Antibody recognition of Thermoplasma ribonuclease P protein component 4

The antibody Fv covered a helical face of Thermoplasma ribonuclease P protein component 4, where lysines and arginines surrounded a hydrophobic patch, and extended over the adjoining loops. All structures and binding effects described here were predicted by computation, and none was measured.

Target sequence: MLITKKDVEYTARKRIEKLYDFAIRTGDRRYIIEMEHIAQRMDITLPANIKRGYCKKCKTPYRNQVVRIKKNLVTVKCPVCDDIRRFQISR

Starting antibody: VH: QVELVQSGAEVKKPGESLKISCKGSGYTFTDYLLGWVRQAPGKGLEWMGIIDPEFGLIRYSPSFQGQVTISADKSISTAYLQWSSLKASDTAMYYCARDLLTKNGIAFDYWGQGTLVTVSS VL: DIALTQPASVSGSPGQSITISCTGTSSDSRRMNSVSWYQQHPGKAPKLMIYEASKRPSGVSNRFSGSKSGNTASLTISGLQAEDEADYYCSSPPGPNSALVFGGGTKLTVL

The predicted pose of the binder on its target:
Amino acid sequence: MLITKKDVEYTARKRIEKLYDFAIRTGDRRYIIEMEHIAQRMDITLPANIKRGYCKKCKTPYRNQVVRIKKNLVTVKCPVCDDIRRFQISR
Amino acid sequence: QVELVQSGAEVKKPGESLKISCKGSGYTFTDYLLGWVRQAPGKGLEWMGIIDPEFGLIRYSPSFQGQVTISADKSISTAYLQWSSLKASDTAMYYCARDLLTKNGIAFDYWGQGTLVTVSS
Amino acid sequence: DIALTQPASVSGSPGQSITISCTGTSSDSRRMNSVSWYQQHPGKAPKLMIYEASKRPSGVSNRFSGSKSGNTASLTISGLQAEDEADYYCSSPPGPNSALVFGGGTKLTVL
């Protein structure tokens, strides 16, 4: 039975999900870095919930972070490098 | 029924190696994280580290990084805690514990019975 | 990263309610949303009593309740019974440098 392109992508997305989950639950940035490498290598766009879940600058997973919500804008400050990100709330 | 069964008590001398085990049953072993917790005699609980047994993903407590090795063999539903050279200060009860699947951190819902490790000359 | 401070001991009489506190060293109260509480009888493994500050696992008596206010989480035991005499530990993710930390523990004595 041949391994399809769809089978390879499914496996990569499962691994991305597992790396993200472990990183968020443990606070370990190494697994965010590995997750990004897999996504880049496989040309996979990370889901928005995952992209919003860590600091893009230092790759620190956001766990129990202080977030501020004002006028449908979420502001998150990285607890390690102080990088500030803002997200538009969509419902 | 979820059960974590640990290997028996150990009496060791400083400088010896040791590998203790924790076998999970009654659940899909690879679906849950598994942590190790130390309790020195008469003292509180100390978190040592946690493993995802499906992919071998590990995080150590800063206090134990480089001091112990956490591993798992998912084919036999078993996790391990290992020292290359024991110290007298390693005398403690060691628990393995399964992490409850929540989205907000780590909570250990099932615990092994503990493995008492005694290190003395 | 935060440390968790608990009183060394608390006591109460049968039928009373008691509260055990767990205070983080940071003013960021959101870290207390993930607090868990464990009960440990002498010679036994810990048992999870509360997770996510206030949720009770299946099989845990509703006499045990968890709450938080500011940077302090609380475990409340109502209708105190002799079997509640044990050590109690809180836990929480402390920050980016560790996945988990335990409080120092509280010895509950039932008079």

Antibody residues are marked HC (heavy chain) or LC (light chain) and numbered sequentially along each chain; unmarked residues belong to the target. Each round was compared with the parent sequence, the best design up to that point.

1. LC S34H replaced a CDR-L1 serine that hydrogen-bonded to Asn64. The mutation was predicted to be neutral, and the parent sequence stood. The histidine only grazed Arg63 and Asn64, which suggested that the serine's hydrogen bond contributed little.

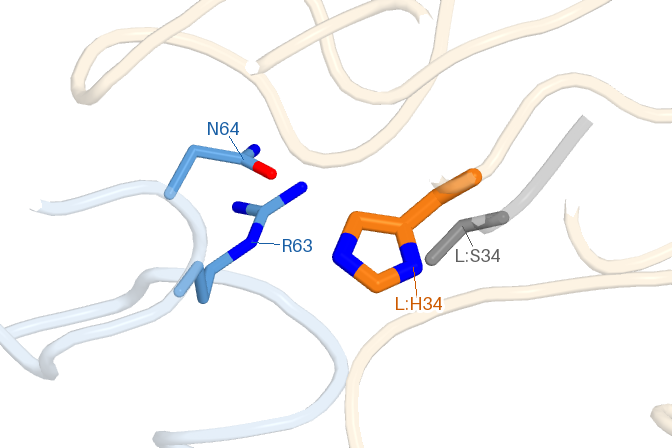
LC S34H beside Arg63 and Asn64, with the old side chain gray, the new one orange and target residues blue. The close-ups each come from a single predicted structure, whose polar contacts are dashed; only those that persist from model to model count as bonds in the text.

2. HC D52F changed a CDR-H2 aspartate lying against Phe22, and LC D28L a CDR-L1 aspartate that brushed Asn64 and Val66. The pair ranked far lower and was discarded. No reliable binding geometry emerged. Phenylalanine may have been too bulky beside Phe22, although either mutation could have been responsible.

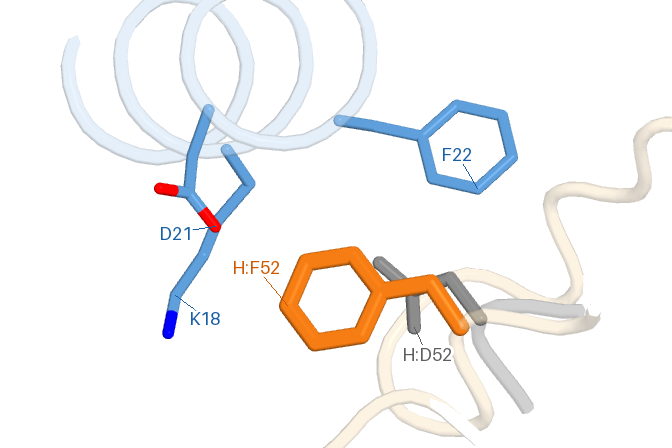
HC D52F with target residues Lys18, Asp21 and Phe22.

3. HC L57I altered a CDR-H2 leucine nestled against Leu19, Phe22 and Tyr31, while HC L100Y altered a CDR-H3 leucine whose backbone hydrogen-bonded to Arg25. The combination was computed to be unfavorable and was dropped. Its placement on the target was uncertain. Isoleucine branches closer to the backbone than leucine and perhaps fitted the hydrophobic patch less well, but the tyrosine's effect could not be separated.

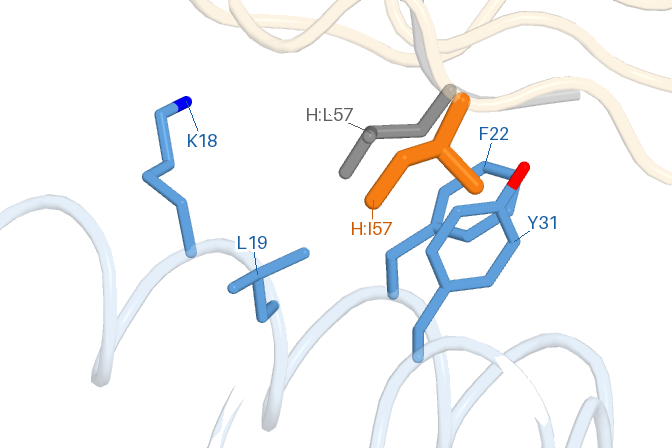
HC L57I, overlaid on the parent's pose, with Lys18, Leu19, Phe22 and Tyr31.

4. LC R31P replaced a CDR-L1 arginine in marginal contact with Asn64. The variant ranked higher and became the parent sequence. Proline touched Asn64 just as lightly, so contacts did not explain the gain. Its ring may have steadied the loop, or removing a positive charge may have helped near a basic surface.

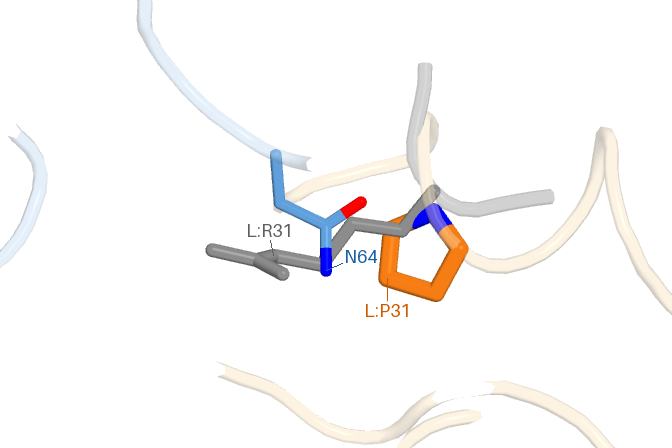
LC R31P next to target Asn64.

5. HC I58T changed a CDR-H2 residue whose backbone hydrogen-bonded to Arg30 and Tyr31, and LC P94A a CDR-L3 proline with no persistent target contact. Together they were predicted to be deleterious, and neither was kept. Threonine preserved the backbone bonds, but LC Gly95 and LC Ser98 lost theirs to Arg63. The neighboring proline plausibly had held that loop in shape.

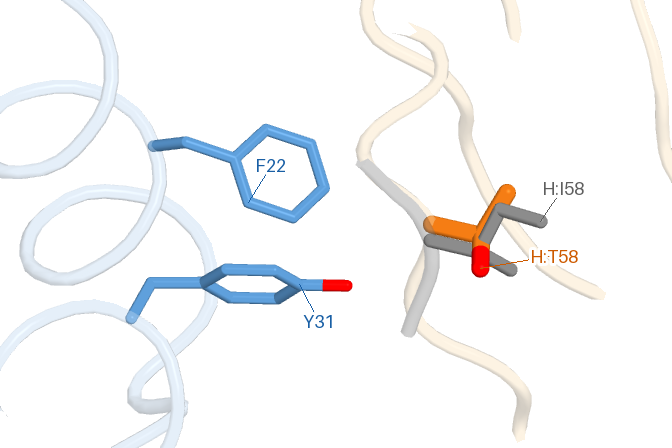
HC I58T with target residues Phe22 and Tyr31.

6. LC R30G removed a CDR-L1 side chain that lay along Asn64, Gln65 and Val66 and hydrogen-bonded to the Asn64 backbone. LC P93Y replaced a CDR-L3 proline that skimmed Arg63 and Asn64. The variant ranked far below the parent sequence and was set aside. With no dependable model of the complex, the cause stayed open: glycine may have loosened one loop, or tyrosine distorted the other.

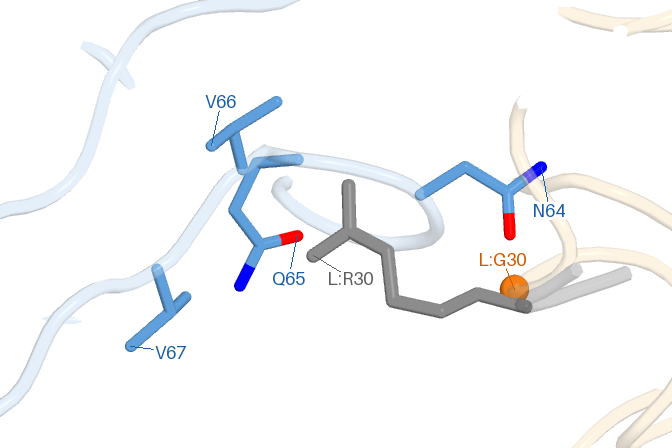
LC R30G, overlaid on the parent's pose, with Asn64, Gln65, Val66 and Val67.

7. HC L33E replaced a CDR-H1 leucine resting on Phe22 and Arg25, and HC L57F the leucine against Leu19, Phe22 and Tyr31. Computed to be strongly unfavorable, the pair was rejected. The antibody could not be placed confidently. Both leucines flanked Phe22, where burying a carboxylate or forcing in a larger ring could each have been costly.

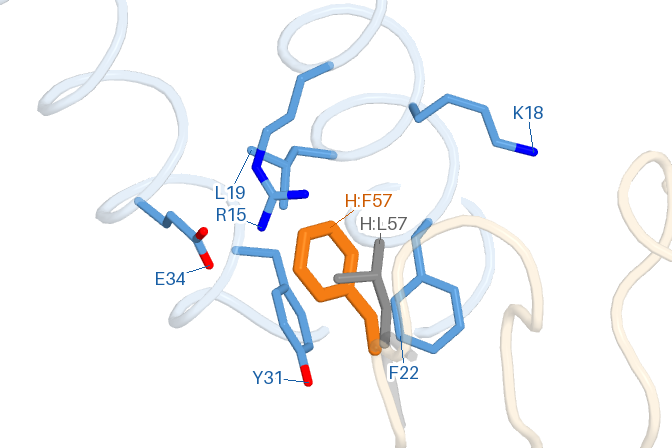
HC L57F, overlaid on the parent's pose, among Arg15, Lys18, Leu19, Phe22, Tyr31 and Glu34.

8. LC P94A and LC N97Y changed CDR-L3 residues that had no lasting contact with the target. The pair was predicted to be highly deleterious and was not retained. No trustworthy pose resulted. As in round 5, an altered loop shape was a reasonable inference, though the proline mutation was never tested alone.

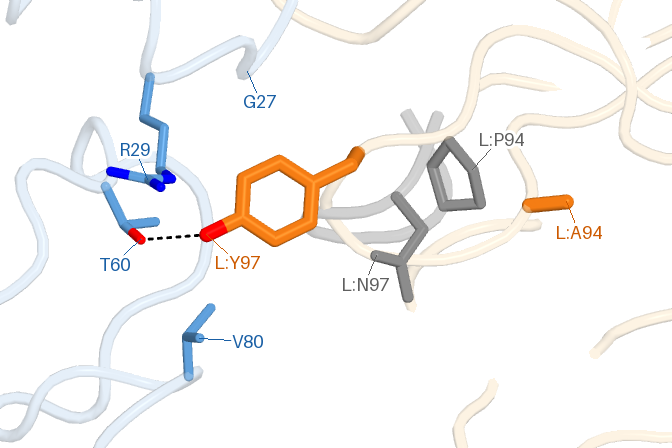
LC N97Y and LC P94A with Gly27, Arg29, Thr60 and Val80.

9. HC L100F and LC S98P changed residues whose backbones hydrogen-bonded to Arg25 and Arg63, respectively. The variant ranked much lower, leaving the parent sequence in place. Its binding mode was unresolved. Proline lacks an amide hydrogen and restricts the backbone, so it may have disrupted CDR-L3; an aromatic ring at HC position 100, also present in round 3, was another possible cause.

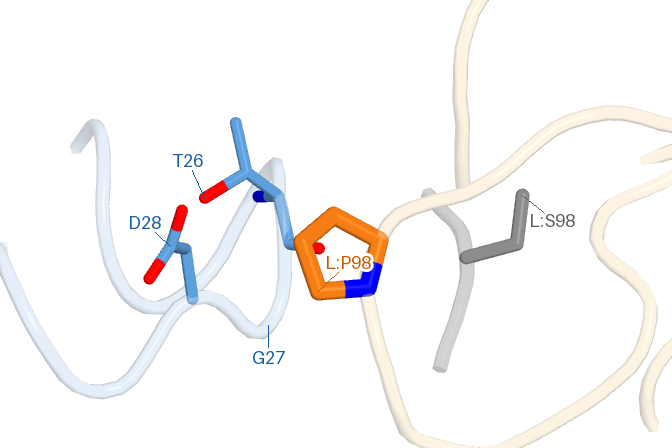
LC S98P near target Thr26, Gly27 and Asp28.

10. HC F55D replaced a CDR-H2 ring lying against Arg15 and Lys18, and LC P31S the proline that grazed Asn64. The result was computed to be unfavorable and was discarded. Aspartate formed salt bridges with both basic residues and LC Pro96 reached Pro79, but the serine made no steady contact. HC Ile50 lost its packing against Phe22, as did HC Glu54 against Lys18. Exposed salt bridges perhaps could not repay the lost packing, although removing the proline may also have mattered.

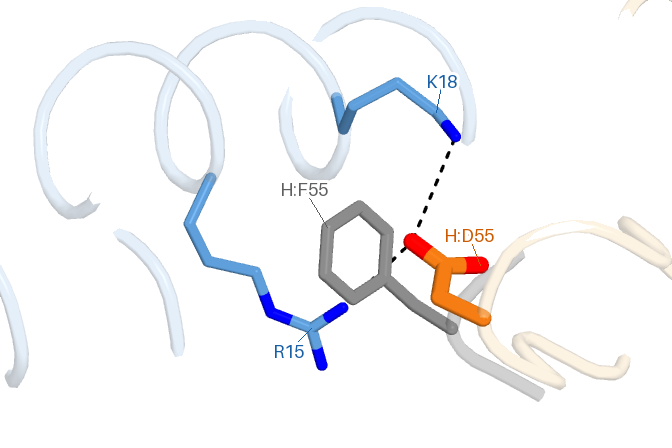
HC F55D with target residues Arg15 and Lys18.

11. HC L101Q changed a CDR-H3 leucine that brushed Arg25, and LC R30S shortened the arginine that lay along Asn64 to Val66 and bonded to the Asn64 backbone. The pair was predicted to be beneficial and entered the parent sequence. Glutamine still only brushed Arg25, and serine had no stable contact. However, LC Pro96 gained a backbone hydrogen bond to Arg63, while LC Ala99 exchanged its bond to Arg63 for one with the Thr26 backbone. CDR-L3 may have settled better, but neither mutation could be credited alone.

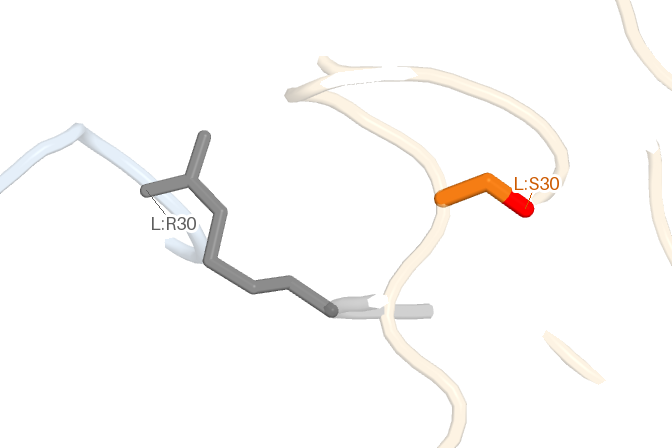
LC R30S, with the earlier antibody overlaid on the new pose and no target residue close enough to draw.

12. In CDR-H2, HC D52E lengthened an aspartate that touched Phe22 and by then formed a salt bridge with Lys18, while HC G56S replaced a glycine without steady contact. The variant ranked higher, and both mutations were carried forward. Glutamate kept those interactions and also packed against Lys18; serine did not engage the target. HC Arg59 lost its bond to the Gly27 backbone and came near the like charge of Arg30. The longer acid possibly outweighed these costs, though serine could have helped indirectly.

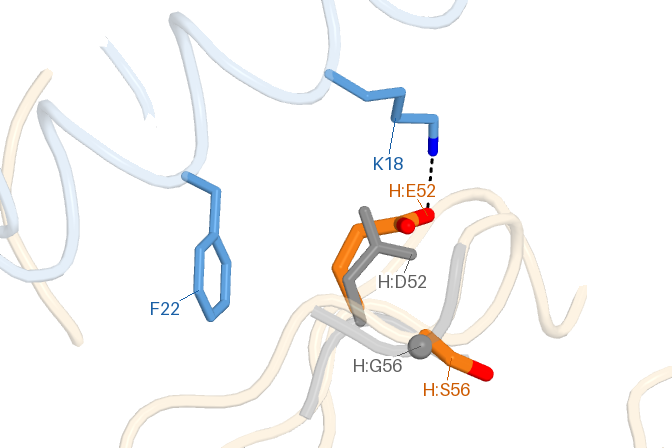
HC D52E and HC G56S with Lys18 and Phe22.

13. HC K103E reversed a CDR-H3 charge at the fringe of Ile24 and Arg25, and LC S34M replaced the serine bonded to Asn64. The pair ranked about level with the parent sequence, which was retained. Glutamate stayed peripheral, and methionine leaned on Arg63 and Asn64 without the hydrogen bond. As in round 1, LC position 34 appeared tolerant.

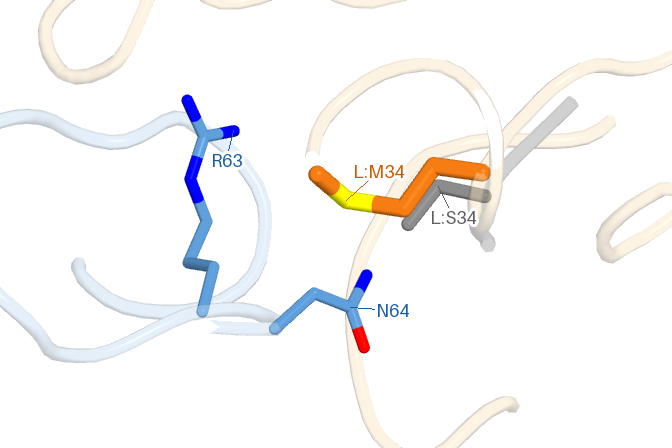
LC S34M beside target Arg63 and Asn64.

14. HC E54Y replaced a CDR-H2 glutamate salt-bridged to Lys14 and Lys18. HC R59L replaced an arginine that lay across Phe22, Thr26 and Asp28, bonding to the Thr26 backbone and pairing with the Asp28 charge. The mutations were predicted to be deleterious and were dropped. Tyrosine still touched both lysines, and leucine Phe22 and Thr26, but the polar bonds vanished. HC Leu57 also lost Tyr31, and LC Pro96 its bond to Arg63. Packing alone apparently could not replace charge pairing at one or both positions.

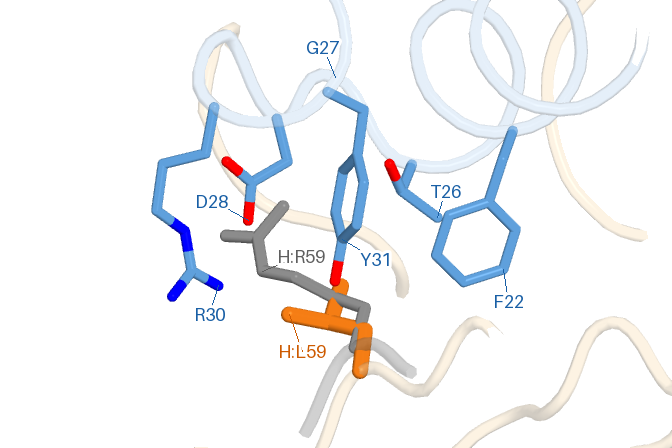
HC R59L with Phe22, Thr26, Gly27, Asp28, Arg30 and Tyr31.

15. HC E54W replaced the same lysine-paired glutamate, and HC N104Q extended a CDR-H3 asparagine hydrogen-bonded to Asn64. The variant ranked lower and was not adopted. Tryptophan lay against the lysines without salt bridges. Glutamine kept the Asn64 bond, added one to its backbone and touched Arg63, yet LC Gly95 and LC Pro96 lost their bonds to Arg63, and LC Pro96 left Pro79. The missing acid, a displaced CDR-L3, or both probably accounted for the decline.

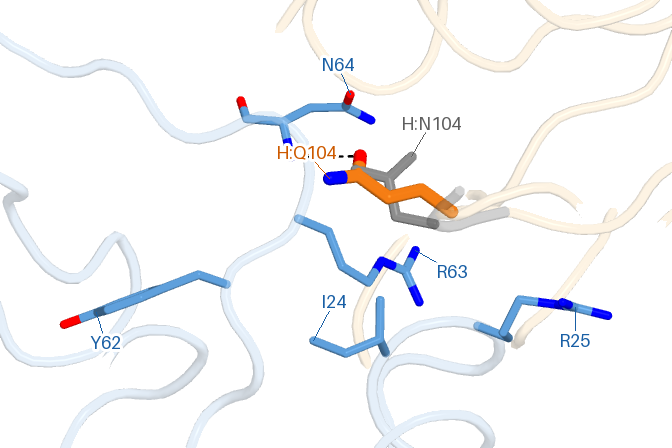
HC N104Q with Ile24, Arg25, Tyr62, Arg63 and Asn64.

The best design came from round 12 and carried HC D52E, HC G56S, HC L101Q, LC R30S and LC R31P. It ranked far higher than the starting antibody, and its interface was predicted with moderate confidence.

Final antibody: VH: QVELVQSGAEVKKPGESLKISCKGSGYTFTDYLLGWVRQAPGKGLEWMGIIEPEFSLIRYSPSFQGQVTISADKSISTAYLQWSSLKASDTAMYYCARDLQTKNGIAFDYWGQGTLVTVSS VL: DIALTQPASVSGSPGQSITISCTGTSSDSSPMNSVSWYQQHPGKAPKLMIYEASKRPSGVSNRFSGSKSGNTASLTISGLQAEDEADYYCSSPPGPNSALVFGGGTKLTVL

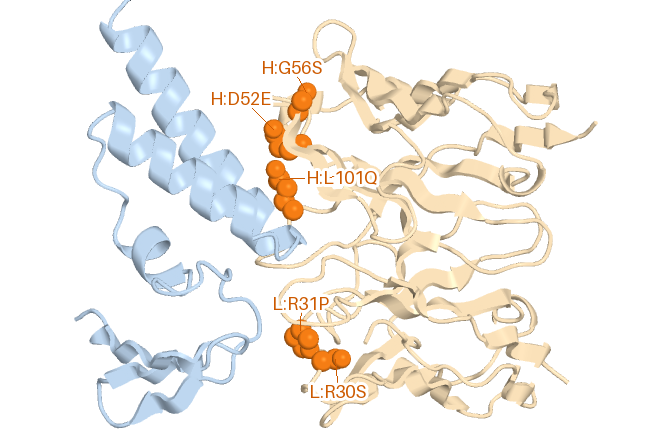
The whole final complex, with the target pale blue, the antibody pale orange and side chains that differ from the start as orange spheres.

On the helical face, the predictions favored a hydrophobic center with a charged rim. HC Leu33, HC Ile50 and HC Leu57 supplied aliphatic side chains around Phe22, and HC Phe55 lay against Lys14, Arg15 and Lys18. HC Glu52 paired with Lys18, HC Glu54 with both lysines, HC Asp99 with Arg25, and HC Arg59 with Asp28.

Elsewhere, loop shape seemed to matter most. The CDR-H3 backbone held Arg25, and the proline-rich CDR-L3 backbone held Arg63 and Thr26. Near Asn64, the predictions preferred proline to arginine at LC position 31, did not require arginine at LC position 30, and tolerated several side chains at LC position 34.

The changes to avoid, all inferred from paired mutations, were charge or extra bulk in place of the leucines around Phe22, aromatics at HC positions 52, 54 and 100, loss of HC Phe55 or HC Arg59, and adding or removing prolines in CDR-L3.